# Covering a helix with greasy and acidic faces: a minibinder for a DUF2282 protein

## The surface being covered

The binder covers one face of a helix on the target, together with a nearby loop. Aromatic and aliphatic side chains sit beside acidic ones here, so a binder has to suit both. The target is a DUF2282 domain-containing protein from a Gammaproteobacteria bacterium, and the sequence below may be only one domain of it. Structures and binding effects alike are computed here; nothing has been measured in a laboratory.

Target sequence: MTRKHWLPGLCLVLMSAAVGDDEPVGACTYVQENMFAGPFDVCQAPVTEAACTELGQTDDNHDASFAEGAECNAERETVGICDLGDSKQHYYTGDAFALEIGCGFQGGEWIASEGDEAEE

Starting design, a 65-residue minibinder: QNLFNMKKLSKKTRKRLREFFIEELERGGDDEAIIEALKRAFGLSEDNARELLYALYEDEKARRQ

Computed backbone of the complex, before any changes:
């Protein structure tokens, strides 16, 4: 009877939480737009489906679409990337100056596009 | 408190943002006029534009010292 109180829940709980049987992650594509800016095409990854839904309901984001197991299209040129730590926002359109400021409000680190030298 | 951190911006972006701010002040803009200019120029919410304005005033004050 004492073995019933010694449930291996510590190891099982840790393995369940730590093994990555957490919510699946993928890519979230959405449009960011308001009266003064946009529309901007954004891909954010890795995120959960729940996080993608919340992104589409937050601020000026809309048309959020989740693709489980996907990554953002590496072949599409970005204006820049906002690195949020756990995920990265890939901006495909917009003004890099304004987007860096917005990235700062999210607490992110801005990664400038490498395409600047190839312009014209 | 999570005030906008000017120091996390690139040097180029900080310079352009300071130049924008000084230009708005030279136009005789009060705080509300500058907030509206920040909203239009950077697509910011009013709350974010107001926070940015306060960060710009603090940055200017620190640079005068």
């Amino acid at each position: 009877m004492t073995r019933k109180h010694w449930l291996p829940g510590l190891c099982l709980v840790l393995m369940s939480a730590a093994v990555g049987d957490d919510e699946p992650v993928g890519a979230c594509t959405y449009v960011q737009e308001n009266m003064f800016a946009g529309p901007f095409d954004v891909c954010q990854a890795p995120v959960t489906e729940a996080a993608c839904t919340e992104l589409g309901q937050t601020d000026d984001n809309h048309d959020a679409s989740f693709a489980e197991g996907a990554e953002c299209n590496a072949e599409r040129e970005t204006v820049g990337i906002c690195d949020l730590g756990d995920s990265k926002q890939h901006y495909y359109t917009g003004d890099a100056f304004a987007l860096e400021i917005g990235c700062g409000f999210q607490g992110g680190e801005w990664i400038a596009s490498e395409g600047d030298e190839a312009e014209e | 408190q999570n005030l906008f951190n000017m120091k996390k911006l690139s040097k180029k972006t900080r310079k352009r943002l300071r130049e924008f701010f000084i230009e708005e002040l030279e136009r005789g803009g009060d705080d509300e006029a500058i907030i509206e200019a920040l909203k239009r120029a950077f697509g910011l919410s009013e709350d974010n534009a107001r926070e940015l304005l306060y960060a710009l005033y603090e940055d200017e004050k620190a640079r005068r010292q």

The target's helix offers Phe97, Ala98, Glu100, Ile101, Gly104 and Phe105, and its loop offers Asn34 and Phe36. Further acidic residues, Glu109, Glu119 and Glu120, lie around the site. The starting binder meets this surface with an early loop (Phe4, Leu9, Ser10), helix 1 (Thr13, Arg16, Leu17), helix 2 (Lys39, Arg40, Phe42), the following loop (Gly43, Leu44) and helix 3 (Asn48, Glu51, Leu52).

Each round changes the working design, and its replacements are carried forward only if binding is predicted to improve.

## The early loop and the target's Phe105

The first round makes two replacements in the binder: Lys8 to Glu in the early loop and Asn48 to Phe on helix 3. The interaction made by this variant is predicted to lose a great deal of strength against the working design. Lys8 had only grazed the target's Gly107 and Gly108, while Asn48 rested on its Phe105. The variant cannot be placed on the target with any confidence, so there are no new contacts to compare. Glu8 may hurt by bringing negative charge to an already acidic surface, but the two changes are not separated.

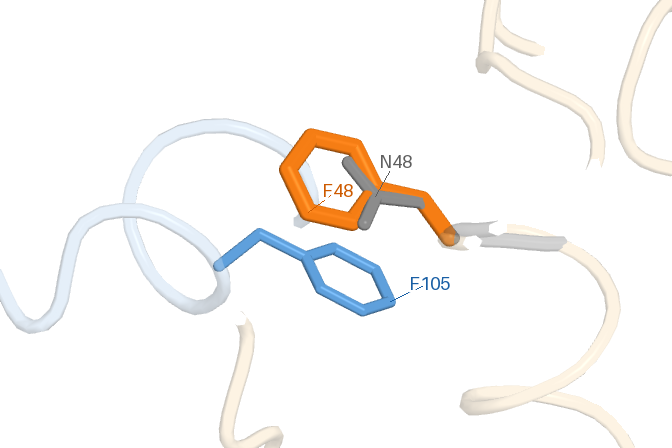
Close-up of Asn48 to Phe, laid onto the earlier design's pose, with the old side chain gray, the new one orange and the target's Phe105 blue. These views use one predicted model apiece and draw its polar contacts as dashes; the discussion ignores those that don't recur across predictions.

The next round combines Phe4 to Ile and Ser10 to His, both in the early loop, with Gly43 to Thr in the loop after helix 2. This variant should bind the target less tightly than the working design, by the model's estimate. Ile4 still touches the target's Ile101, Gly104 and Phe105. His10 keeps both hydrogen bonds to Glu100 and adds contact with Glu100 and Trp110, and Lys12 now reaches Glu119. On the other side, Thr43 leans on Ala37 but loses the backbone hydrogen bond that Gly43 made to Asn34, and Lys39 leaves Phe36. The missing hydrogen bond may be part of the cost.

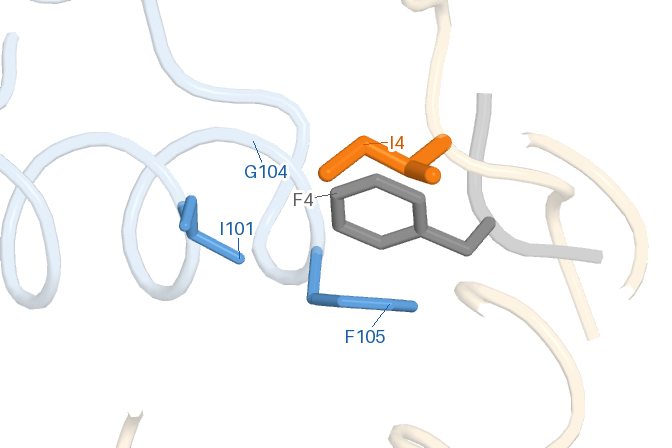
Close-up of Phe4 to Ile, with the target's Ile101, Gly104 and Phe105.

Now Phe4 becomes Tyr in the early loop, and Leu17 becomes Gln on helix 1. The pair is a predicted loss for binding. Tyr4 stays against the target's Gly104 and Phe105 but no longer rests on Ile101. Leu17 had sat against Phe97 and Ile101; Gln17 only brushes Ile101. A polar Gln probably suits these greasy neighbors less well than Leu, though the round cannot say how much of the loss belongs to it.

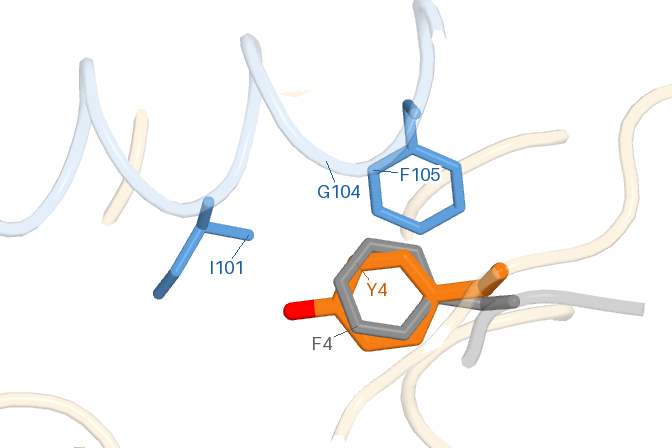
Close-up of Phe4 to Tyr, with the target's Ile101, Gly104 and Phe105.

Three replacements follow: Phe4 to Trp and Lys8 to Arg in the early loop, and Arg40 to Leu on helix 2. According to the structural model, together they decrease binding to the target. Trp4 keeps Gly104 and Phe105 but gives up Ile101. The Arg8 side chain gains a hydrogen bond to the backbone of the target's Gly107, and Leu40 still covers Phe36. Gly43, itself unchanged, loses its backbone hydrogen bond to Asn34. Trp may simply be too bulky for the space Phe4 filled.

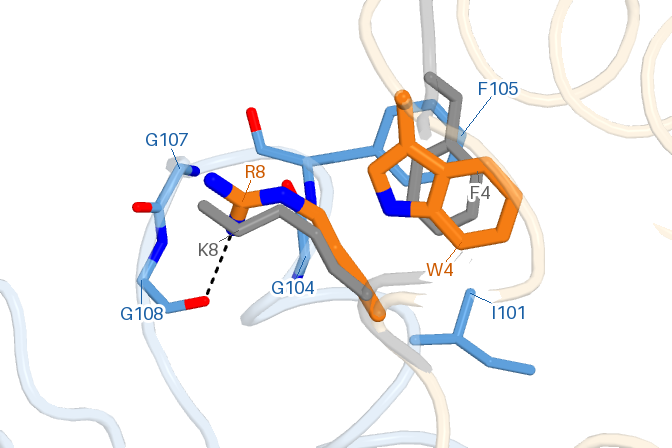
Close-up of Phe4 to Trp and Lys8 to Arg, with the target's Ile101, Gly104, Phe105, Gly107 and Gly108.

The following round changes Ser10 to Leu in the early loop and Glu51 to Asp on helix 3. The interaction made by this variant loses much of its predicted strength against the working design. Ser10 had bonded to the target's Glu100 through both its backbone and its side chain, and Glu51 had rested on Phe105. No trustworthy placement emerges for the variant. Leu has no side-chain group to hydrogen bond with Glu100, which probably contributes.

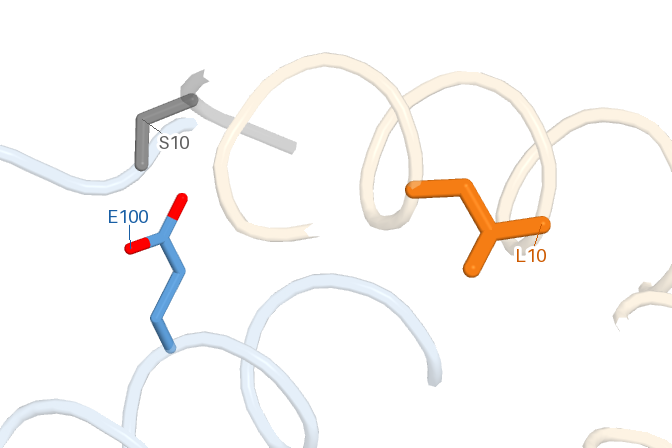
Close-up of Ser10 to Leu, laid onto the earlier design's pose, with the target's Glu100.

## Helix 2 and the target's Phe36

Here Arg40 becomes Met on helix 2 and Asn48 becomes Asp on helix 3. This variant should bind the target more tightly than the working design, according to the prediction. Met40 covers the target's Phe36 as Arg40 did, and Asp48 rests on Phe105 as Asn48 did. The contacts therefore do not explain the gain, nor can it be assigned to either change. Met40 and Asp48 both enter the working design.

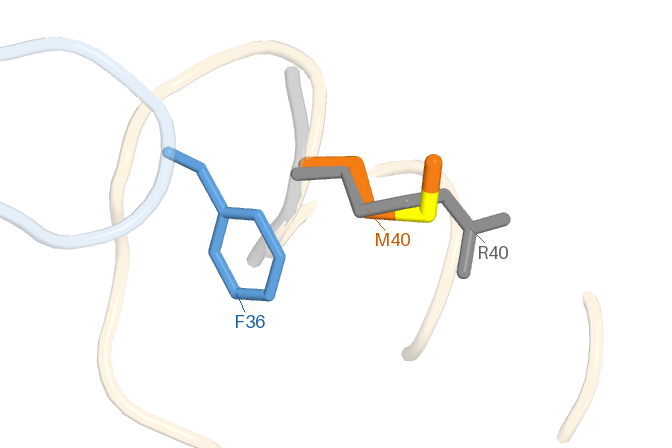
Close-up of Arg40 to Met, with the target's Phe36.

The next pair is Leu9 to Phe in the early loop and Lys39 to Asp on helix 2. It is a large predicted loss for binding. In the working design, Leu9 rests on the target's Glu100 and Ile101; Phe9 keeps only Ile101. Neighboring Phe4 also loses Ile101 and Gly104. Position 39 merely grazes Phe36 before and after. The larger Phe9 may be crowding the loop.

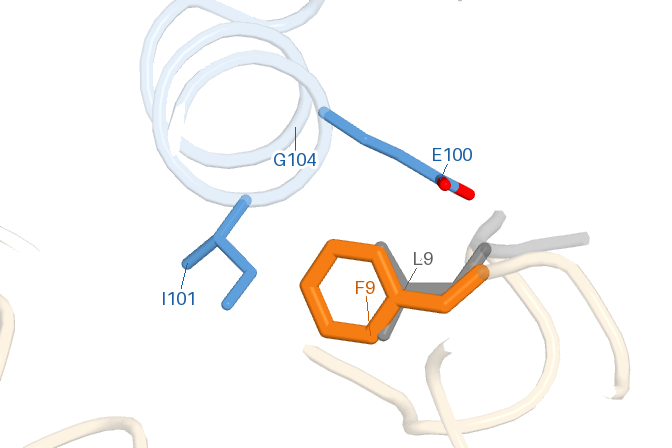
Close-up of Leu9 to Phe, with the target's Glu100, Ile101 and Gly104.

Lys8 to Asp in the early loop is then paired with Met40 to Phe on helix 2. According to the structural model, the pair greatly decreases binding to the target. Phe40 still covers the target's Phe36. Lys8 had lightly touched Glu100, Gly107 and Gly108, whereas Asp8 grazes only Glu100, and both Phe4 and Leu44 lose Ile101. Like charges at Asp8 and Glu100 would be expected to repel, which may explain part of the drop.

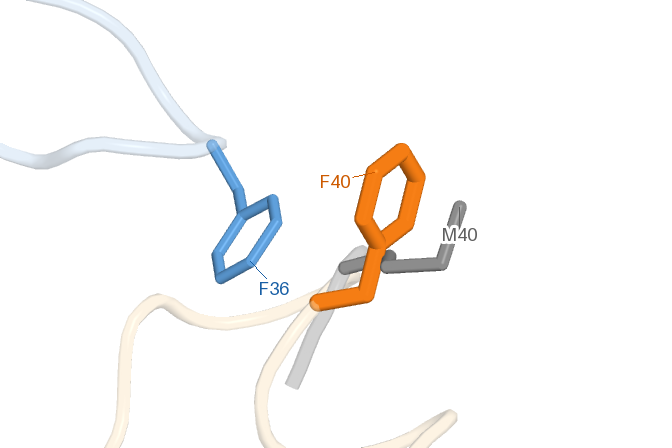
Close-up of Met40 to Phe, with the target's Phe36.

## Helix 1 against Phe97 and Ile101

This round replaces Leu9 with Asn in the early loop and Arg16 with Phe on helix 1. The interaction made by the variant is predicted to lose strength heavily against the working design. Leu9 had covered the target's Glu100 and Ile101, and Arg16 had lain on Phe97. The model finds no dependable pose with the new residues. Polar Asn is probably a poor substitute for Leu beside Ile101, but the Arg16 change may matter as well.

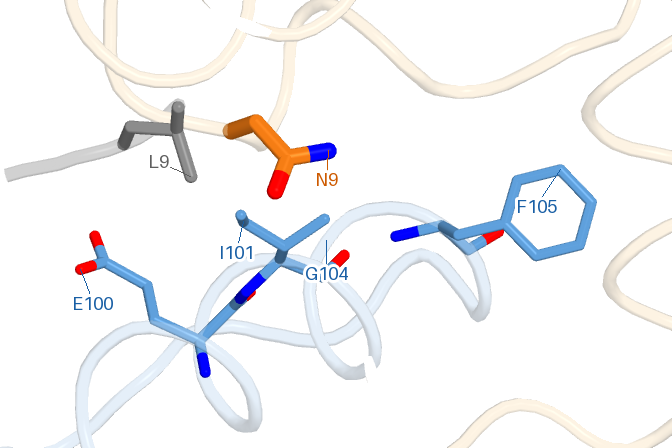
Close-up of Leu9 to Asn, with the target's Glu100, Ile101, Gly104 and Phe105.

Leu17 to Tyr on helix 1 comes next, with Lys39 to Glu on helix 2. This variant should bind the target far less tightly than the working design, if the model is right. Tyr17 keeps the target's Phe97 and Ile101, and its side chain adds a hydrogen bond to the backbone of Phe97. Glu39 rests on Phe36, Lys12 on Phe97 and Leu52 on Ile101. Against these gains, Phe42 loses both Phe97 and Ile101, and Leu44 loses Phe105. The bulk of Tyr17 may have displaced Phe42.

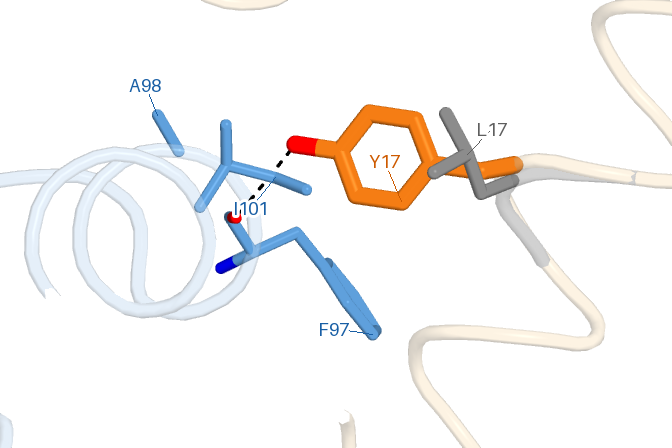
Close-up of Leu17 to Tyr, with the target's Phe97, Ala98 and Ile101.

## The early loop and helix 3 together

Three replacements now arrive at once: Phe4 to Tyr in the early loop, Phe20 to Val on helix 1 and Glu51 to Asp on helix 3. The set is a predicted gain for binding. Tyr4 keeps the target's Ile101, Gly104 and Phe105, and its side chain adds a hydrogen bond to the backbone of Ile101. Asp51 still rests on Phe105, and position 20 has no steady target contact either way. Lys12 gains Phe97 and Thr13 gains Ile101, while Leu17 leaves both of those residues and Leu52 leaves Phe105. The new hydrogen bond is a likely contributor, though not an isolated one. Tyr4, Val20 and Asp51 join Met40 and Asp48 in the working design.

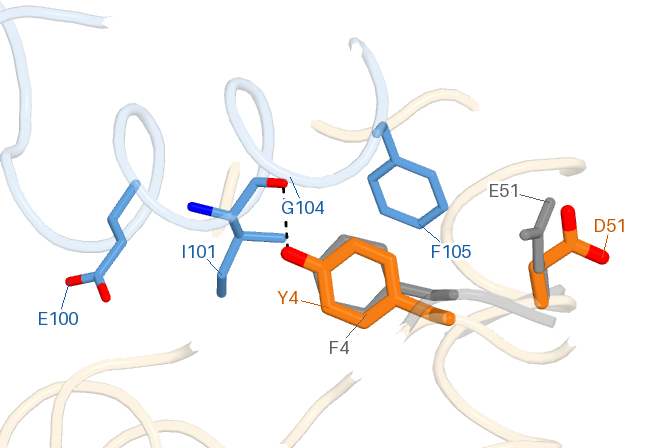
Close-up of Phe4 to Tyr and Glu51 to Asp, with the target's Glu100, Ile101, Gly104 and Phe105.

The next set is Leu9 to Lys in the early loop, Met40 to Leu on helix 2 and Asp51 to Tyr on helix 3. According to the structural model, it sharply decreases binding to the target. The residues replaced had covered Glu100 and Ile101, Phe36, and Phe105 respectively. With all three changed, the binder has no reliable position on the target. A charged Lys9 probably sits less comfortably against Ile101 than Leu did.

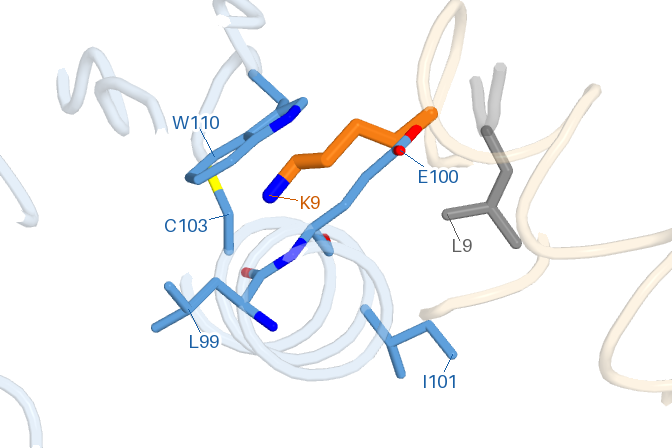
Close-up of Leu9 to Lys, laid onto the earlier design's pose, with the target's Leu99, Glu100, Ile101, Cys103 and Trp110.

Lys11 to Asn on helix 1 is tried with Asp48 to Ile on helix 3. The interaction made by this variant loses much of its strength against the working design, again as a prediction. Lys11 had only brushed the target's Glu120, and Asn11 touches nothing steadily. Ile48 still rests on Phe105. Leu17 gains Ile101, while Leu44 loses Phe105. Removing a positive charge near Glu120 may cost something, but the contacts do not account for so large a drop.

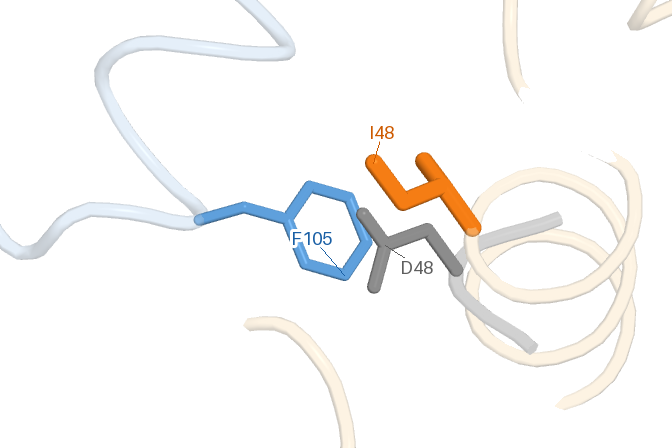
Close-up of Asp48 to Ile, with the target's Phe105.

## The acidic edge

Tyr4 to Phe in the early loop, Lys12 to Glu on helix 1 and Met40 to Asn on helix 2 make up this round. The variant should bind the target much less tightly than the working design, as modelled. Phe4 keeps its three target neighbors but loses the hydrogen bond to the backbone of Ile101. Lys12 had rested on Phe97 and formed a salt bridge with Glu119; Glu12 only grazes Phe97. Asn40 still covers Phe36, which Lys39 now joins. Reversing the charge opposite Glu119 is a probable cause, though not the only candidate.

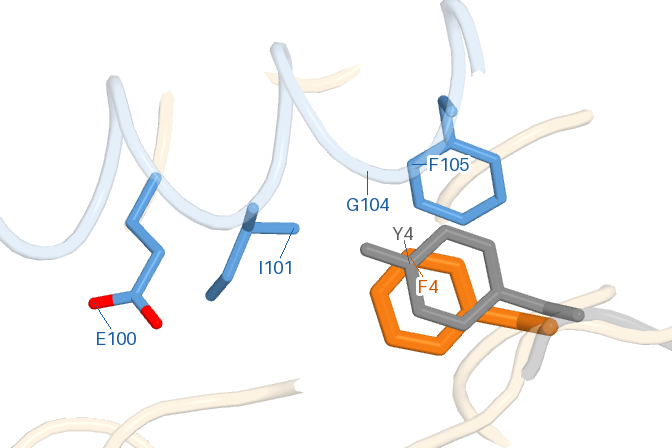
Close-up of Tyr4 to Phe, with the target's Glu100, Ile101, Gly104 and Phe105.

Next come Lys8 to Leu in the early loop, Leu44 to Val in the loop after helix 2 and Asp51 to Thr on helix 3. Together they are predicted to be roughly binding-neutral, and the working design stays as it was. Leu8 gives up a salt bridge with the target's Glu109. Val44 barely meets Ile101, where Leu44 had covered both Ile101 and Phe105. Thr51 keeps Phe105, and Leu52 returns to it, which may offset some of what is lost.

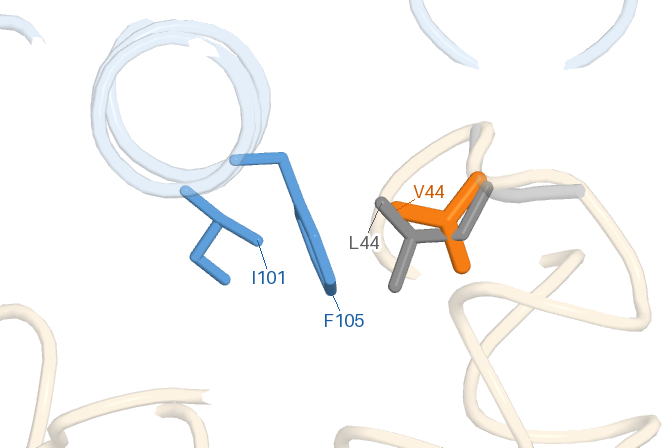
Close-up of Leu44 to Val, with the target's Ile101 and Phe105.

## Thr13, Leu9 and their neighbors

Thr13 to Tyr on helix 1 is combined with Lys39 to Ile on helix 2. According to the structural model, the pair strongly decreases binding to the target. Thr13 had touched Phe97, Glu100 and Ile101 and hydrogen bonded to Glu100, while Lys39 had just grazed Phe36. The variant's pose is too uncertain to read. Tyr is much larger than Thr and may not fit at such a crowded point.

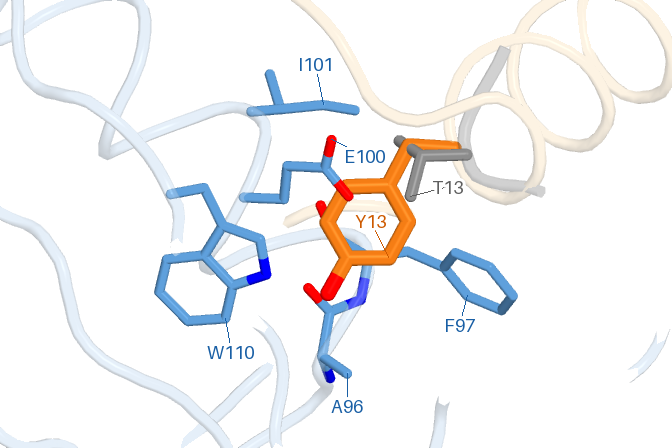
Close-up of Thr13 to Tyr, laid onto the earlier design's pose, with the target's Ala96, Phe97, Glu100, Ile101 and Trp110.

Leu9 to Phe returns in the early loop, now with Ala41 to Asn on helix 2 and Asp48 to Leu on helix 3. The interaction made by this variant is predicted to lose strength by a wide margin against the working design. Phe9 keeps the target's Glu100 and Ile101, Asn41 grazes Asp95 as Ala41 did, and Leu48 stays on Phe105. Leu17 gains Ile101, and Asp51 loses Phe105. These modest shifts do not explain the size of the loss.

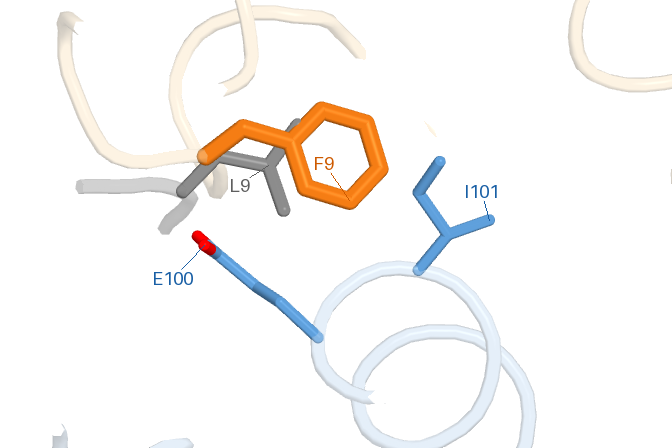
Close-up of Leu9 to Phe, with the target's Glu100 and Ile101.

This round takes Tyr4 to Ile and Leu9 to Pro in the early loop, and Asp48 to Gly on helix 3. The variant should bind the target far less tightly than the working design, in the model's view. Tyr4 had supplied the hydrogen bond to the backbone of Ile101, Leu9 had covered Glu100 and Ile101, and Asp48 had rested on Phe105. No pose can be relied on afterwards. Ile cannot make Tyr4's side-chain hydrogen bond, and that may be one cause among several.

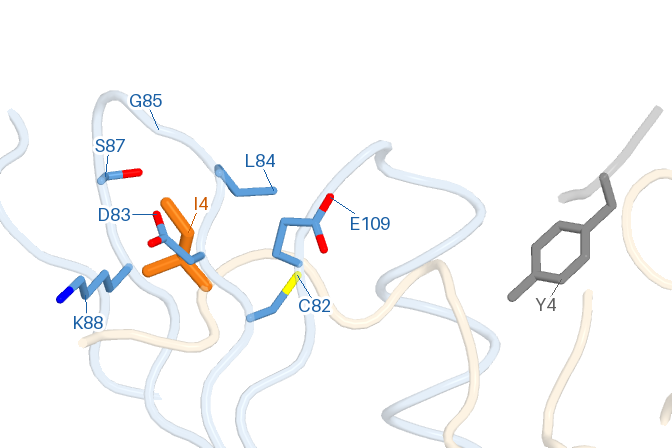
Close-up of Tyr4 to Ile, laid onto the earlier design's pose, with target residues including Asp83, Leu84, Lys88 and Glu109.

## The resulting interface

That was the last round. The best design is the one carrying Tyr4, Val20, Met40, Asp48 and Asp51, and it is predicted to bind far more tightly than the starting design, through an interface modelled with confidence.

Final design: QNLYNMKKLSKKTRKRLREVFIEELERGGDDEAIIEALKMAFGLSEDDARDLLYALYEDEKARRQ

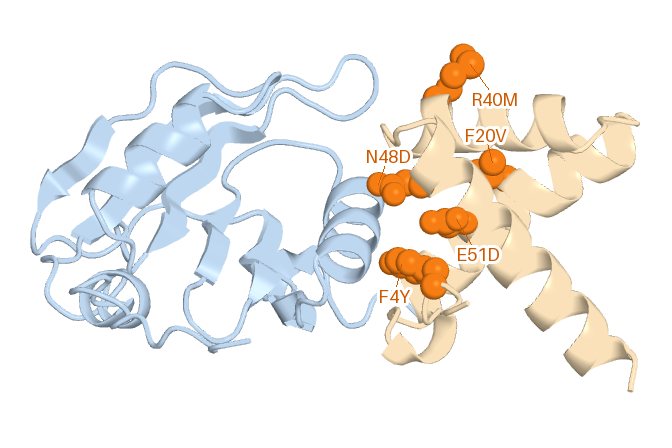
The whole final complex, with the target pale blue, the binder pale orange and the side chains that differ from the start shown as orange spheres.

## What this target wants from a binder

The predictions favor an aromatic residue at position 4, resting on the target's Ile101, Gly104 and Phe105. Tyr is the current choice because it can also hydrogen bond to the backbone of Ile101, yet it also appeared in a losing pair, so it does not guarantee a gain. Ile and Trp appeared only in losing sets.

Position 9 favors Leu against Glu100 and Ile101. Phe, Asn, Lys and Pro all came with large predicted losses, always alongside other changes. Ser10 and Thr13 are best kept as small residues that hydrogen bond to Glu100, and Leu17 did worse as Gln or Tyr. Phe42, never replaced, covers Phe97, Ala98 and Ile101.

The acidic edge favors positive charge. Lys12 pairs with Glu119, and acidic residues at positions 8 and 12 are best avoided. Lys8 itself looks less essential, since losing its salt bridge to Glu109 went with a neutral result.

Met40 is favored over Phe36, although Arg, Leu, Phe and Asn touch it too, so contact alone is a poor guide there. Asp48 is favored beside Phe105; Phe, Ile, Leu and Gly there all came with large losses. Position 51 seems to accept Asp or Thr, while Tyr appeared in a losing set. Gly43 is worth keeping for its backbone hydrogen bond to Asn34. Because most replacements were tested in combination, these preferences are starting points for single-change tests.